Interviewer: The target is a Sel1 repeat family protein from Vibrio astriarenae: MMKLRLLSLFVIAVLCRDVQAESIEATDWFEKGMEARYYLRDEQALENFEKAAKLGHVQAQFEVAKLLLYRELNQGEPHTQSLYWFTAAAEAQHAEAQYELALFYMDEYDNPDAPMLVRKWMAAAASNQHERAQIWIDNNSQIE

The starting binder is a 112-residue nanobody: EVQLVESGGGLVQAGGSLRLSCVASGIDISKNPMAWYRQPPGNERDWVATIILELTSYADSVKGRFTVSRDNAKNTLYLQMNSLEPEDTATYYCWDAMNDIWGQGTLVTVSS

Where do they meet?

Designer: Mainly on the target's helical residues T80, Q81, L83, Y84, W85 and T87, with K54 nearby and E77, P78 and D110 in loops. Numbering is sequential along each chain, not by an antibody scheme. Every structure and effect here is computed rather than measured. Each design is compared with the template, the best one so far.

Interviewer: Binder P33 in CDR1 rests against target T80 and Y84, and W95 in CDR3 against T80 and Q81. Could P33->K with W95->Y weaken the interaction?

Designer: Yes, a large loss is predicted, with no reliable pose. A buried charge or a smaller ring might suit T80 poorly, but the effects can't be separated.

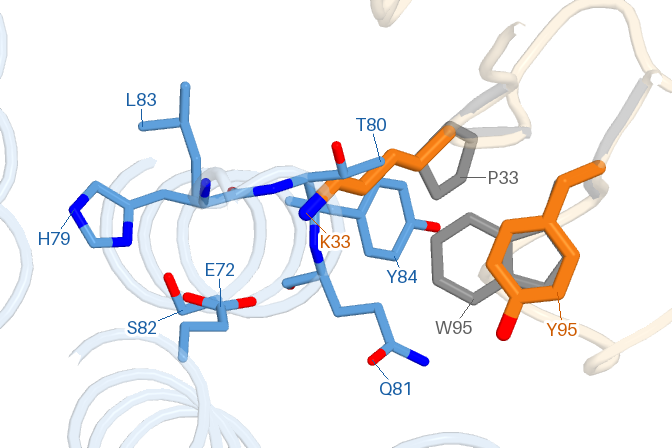
P33->K and W95->Y overlaid on the template's pose near target T80, Q81 and Y84, with old side chains gray, new ones orange and target residues blue. Each close-up shows one of several predicted models, with close polar atoms joined by dashes; the text counts only contacts that most of the models share.

Interviewer: Binder E54 in CDR2 has no stable contact, while M98 in CDR3 lies against target Y84 and W85. How is binding affected by E54->S with M98->R?

Designer: Very negatively, the prediction says, and the placement is uncertain. Arginine may be unwelcome beside target K54, though the serine could contribute.

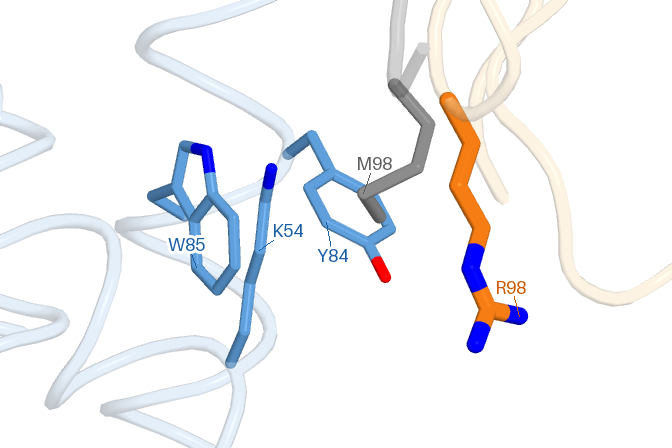
M98->R near target K54, Y84 and W85.

Interviewer: The backbone of binder A97 in CDR3 hydrogen-bonds to target Q81. Does A97->V lose or gain affinity?

Designer: It loses a great deal of predicted affinity, and no clear pose emerges. Branching probably crowds a backbone that must come close.

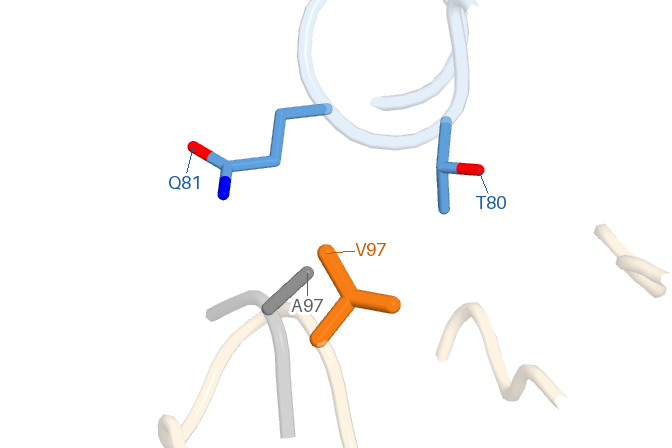
A97->V beside target T80 and Q81.

Interviewer: In CDR2, binder T50 touches and hydrogen-bonds to target T80, and I52 contacts T80, L83 and Y84. Could T50->L with I52->T weaken the interaction?

Designer: Yes, it likely does, leaving the pose in doubt. Leucine lacks the hydroxyl for that bond, and threonine brings polarity to a greasy patch; either might matter.

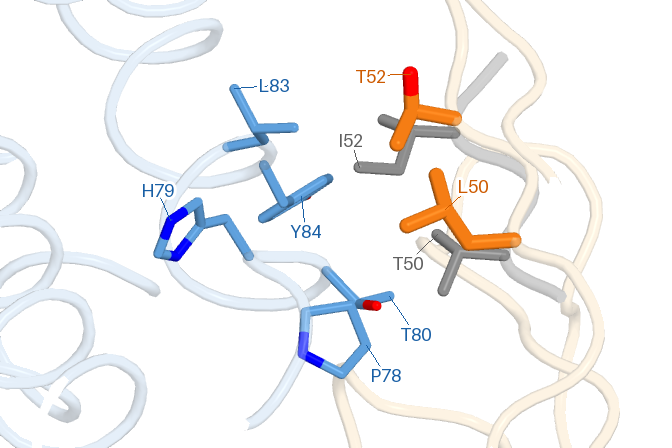
T50->L and I52->T near target T80, L83 and Y84.

Interviewer: What does I52->L at that patch do to binding, together with L53->R, whose leucine has no consistent contact?

Designer: The predicted effect is negative, without a trustworthy pose. The different branching or the new charge could be responsible.

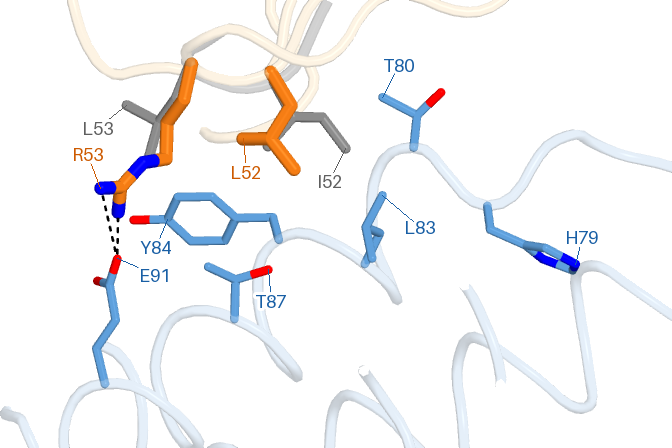
I52->L and L53->R near target L83, Y84, T87 and E91.

Interviewer: Binder L55, also in CDR2, leans on target L83, F104 and Y105. Does L55->G with I52->V lose or gain affinity?

Designer: It gains a lot in the prediction and becomes the template. V52 keeps all three of isoleucine's partners, while G55 makes no lasting contact. Less bulk may let the loop settle better, though this pair alone can't assign credit.

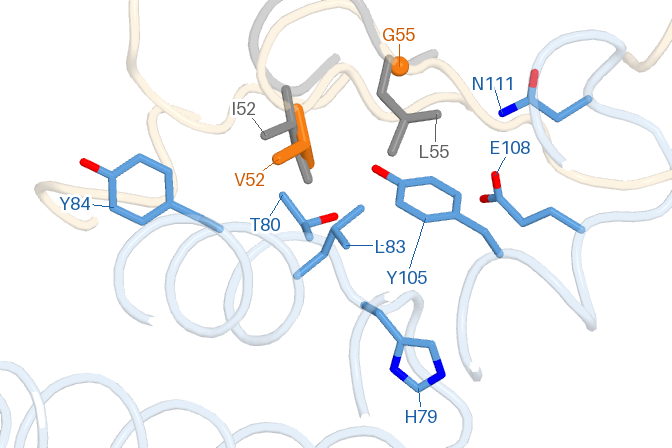
I52->V and L55->G near target T80, L83, Y84 and Y105.

Interviewer: In this template, binder L53 rests on target T87. Could L53->V weaken the interaction?

Designer: Yes, sharply, in the model, which finds no convincing pose. Valine may be too short to reach T87.

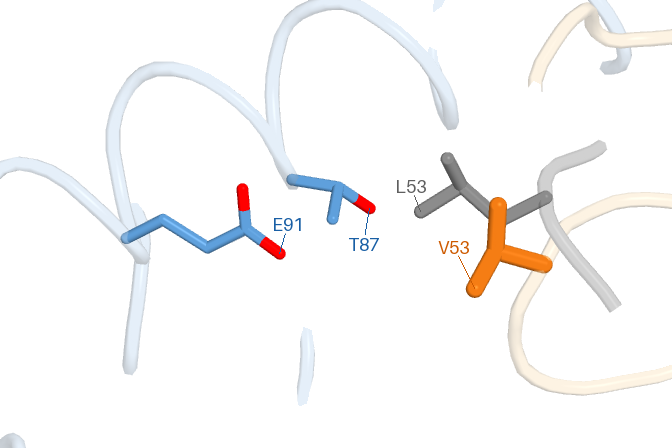
L53->V near target T87 and E91.

Interviewer: Binder A35 in CDR1 grazes target T80, and V52 sits on T80, L83 and Y84. How is binding affected by A35->G with V52->N?

Designer: Very negatively, as computed, with the pose unresolved. An amide may suit that nonpolar patch badly, and glycine could loosen the binder's strand.

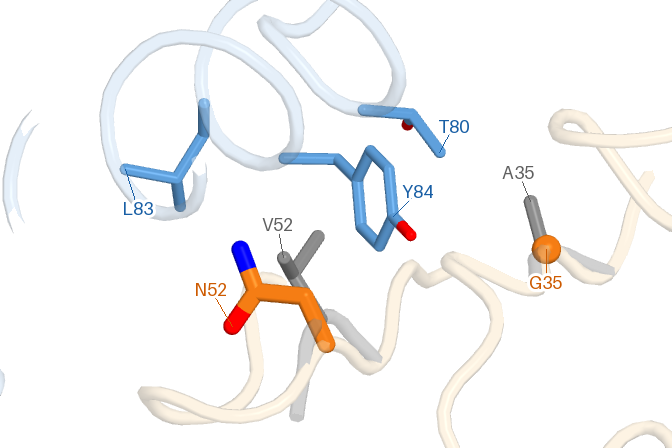
A35->G and V52->N overlaid on the template's pose near target T80, L83 and Y84.

Interviewer: Binder P33 contacts target T80 and Y84, and M98 contacts Y84 and W85. Does P33->A with M98->L lose or gain affinity?

Designer: It loses predicted affinity. L98 keeps both aromatic partners, but A33 holds only Y84. Binder V52 also leaves T80, and the framework loses Y37's hydrogen bond to target E77 and K63's salt bridge to D110. New hydrogen bonds, from binder T56's backbone and S57 to target N111 and E108 respectively, suggest a shifted pose.

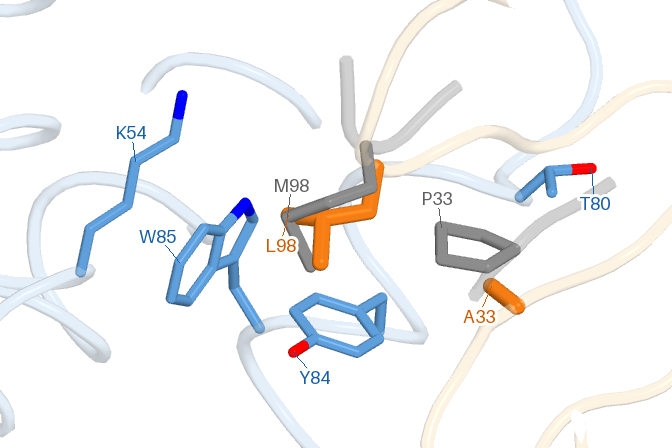
P33->A and M98->L near target T80, Y84 and W85.

Interviewer: Could V52->I alone, restoring the original residue against target T80, L83 and Y84, weaken the interaction?

Designer: Yes, a steep drop is predicted, with no dependable pose. So valine matters, at least alongside G55. One extra methyl group may be too much in this version of the loop.

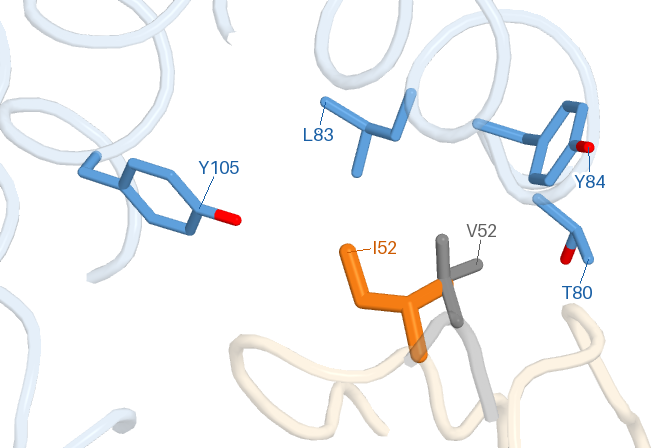
V52->I near target T80, L83 and Y84.

Interviewer: Binder T50 hydrogen-bonds to target T80, which V52 also touches. How is binding affected by T50->A with V52->W?

Designer: Very negatively in the model, which can't place the binder firmly. Losing the hydroxyl and forcing in a large ring are both plausible causes.

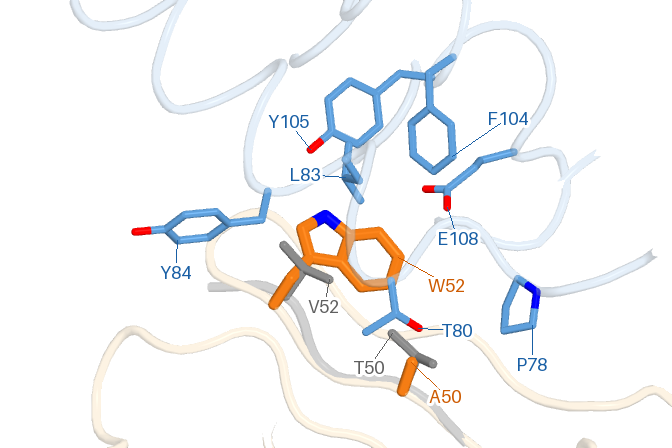
T50->A and V52->W overlaid on the template's pose near target T80, L83 and Y84.

Interviewer: Binder L53 contacts target T87, and A97's backbone bonds to Q81. Does L53->D with A97->P lose or gain affinity?

Designer: It loses heavily in the prediction, and the pose is uncertain. Aspartate might be repelled by target E91, while proline constrains the backbone and removes its amide hydrogen.

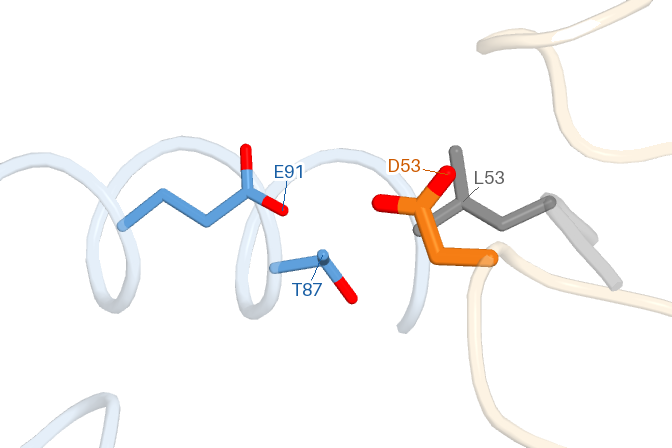
L53->D near target T87 and E91.

Interviewer: Binder T56 in CDR2 has no regular partner, and M98 lies on target Y84 and W85. Could T56->I with M98->L weaken the interaction?

Designer: Unlikely; it should strengthen it, and this becomes the template. I56 stays out of steady contact, L98 keeps both rings, and binder A97 now touches target T80. Leucine may seat CDR3 more snugly, but isoleucine could help indirectly. The earlier loss with L98 may therefore owe more to P33->A.

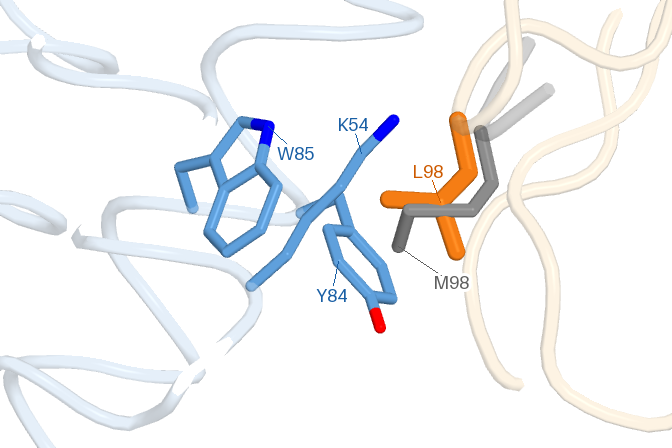
M98->L near target K54, Y84 and W85.

Interviewer: How is binding affected by P33->L alone, where the proline meets target T80 and Y84?

Designer: Very negatively, by prediction, with no settled pose. Since designs with lysine and alanine also do worse, proline's compact, rigid shape seems important.

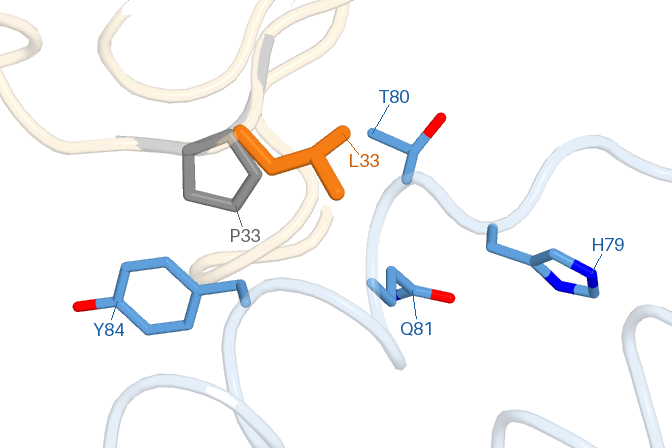
P33->L overlaid on the template's pose near target T80, Q81 and Y84.

Interviewer: Does V52->F, at the patch of target T80, L83 and Y84, lose or gain affinity?

Designer: It loses substantially, as modelled. F52 retains L83 and Y84 but trades T80 for T87, which binder L53 no longer touches. Binder K63 adds packing against target D110. The ring probably fits badly beside T80 and displaces its neighbor.

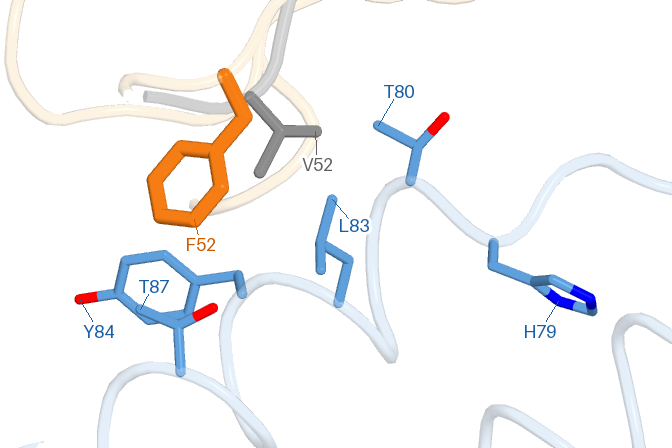
V52->F near target T80, L83, Y84 and T87.

Interviewer: Binder A35 only brushes target T80. Could A35->K weaken the interaction?

Designer: Yes, it likely weakens it greatly, and no reliable pose remains. Such light contact may conceal a space too tight for a long, charged side chain.

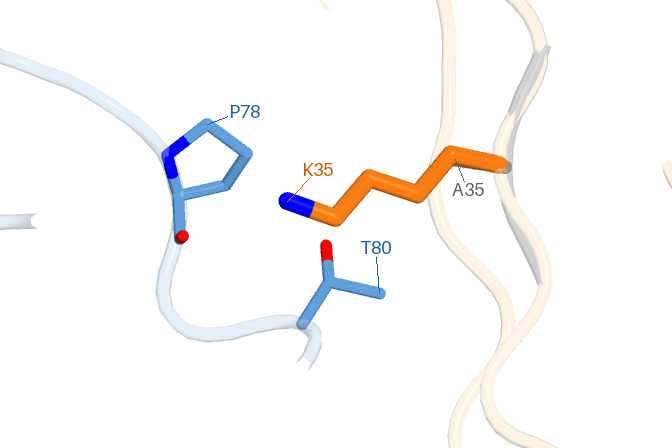
A35->K overlaid on the template's pose near target P78 and T80.

Interviewer: Binder K31 in CDR1 skims target Y84, and L98 contacts Y84 and W85. How is binding affected by K31->W with L98->M?

Designer: Very negatively, the model suggests. W31 still only skims Y84 and M98 keeps both partners, so the contacts don't explain it. The result fits a preference for leucine without isolating it.

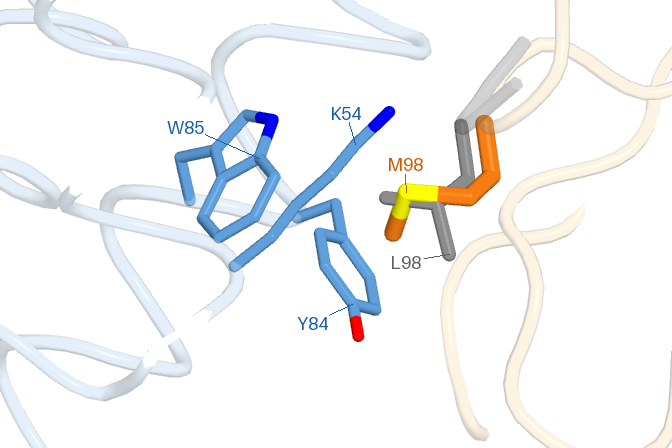
L98->M near target K54, Y84 and W85.

Interviewer: Binder L53 rests on target T87. Does L53->F lose or gain affinity?

Designer: It gains predicted affinity and becomes the template. F53 keeps T87 and adds Y84. The larger nonpolar ring probably spans these neighboring turns of the target helix.

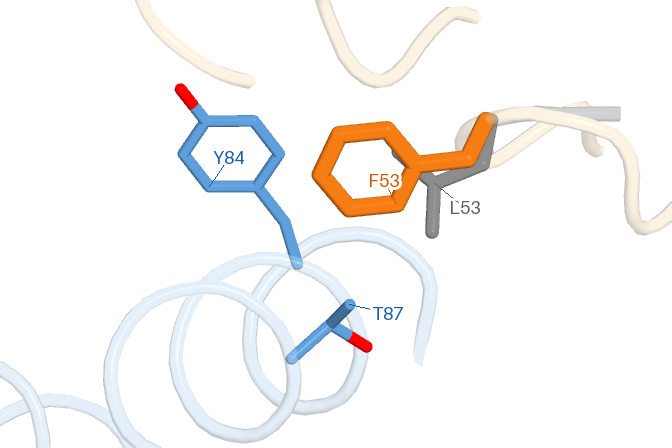
L53->F beside target Y84 and T87.

Interviewer: Which design is best overall?

Designer: That one, carrying I52->V, L53->F, L55->G, T56->I and M98->L. It is predicted to bind far better than the start, with a confidently modelled interface. Its sequence is: EVQLVESGGGLVQAGGSLRLSCVASGIDISKNPMAWYRQPPGNERDWVATIVFEGISYADSVKGRFTVSRDNAKNTLYLQMNSLEPEDTATYYCWDALNDIWGQGTLVTVSS

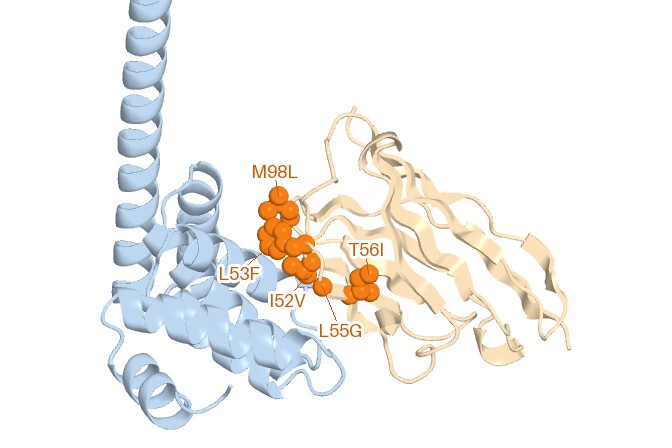
The final complex, with the target pale blue, the binder pale orange and the changed side chains as orange spheres.

Interviewer: So what does this target want from a binder?

Designer: The predictions favor a close, mostly nonpolar fit around target T80 and Y84. On the binder, that means rigid P33, small branched V52, aromatic F53 reaching Y84 and T87, and W95 against T80 and Q81. Hydrophobic L98 covers Y84 and W85, though its benefit, like those of G55 and I56, is never isolated.

A few polar contacts accompany that packing: binder T50 with target T80, and small A97's backbone with Q81. In the framework, Y37 bonds to target E77 and K63 pairs with D110, while W47 covers P78; these positions go untested.

The predictions disfavor extra bulk at binder positions 33, 35, 52 and 97, a shorter side chain at 53, and new charges within the packed patch. Every design lacking T50's hydroxyl also fares worse, though always with a second change. Position 53 is the one place where a larger side chain, tried alone, is predicted to help.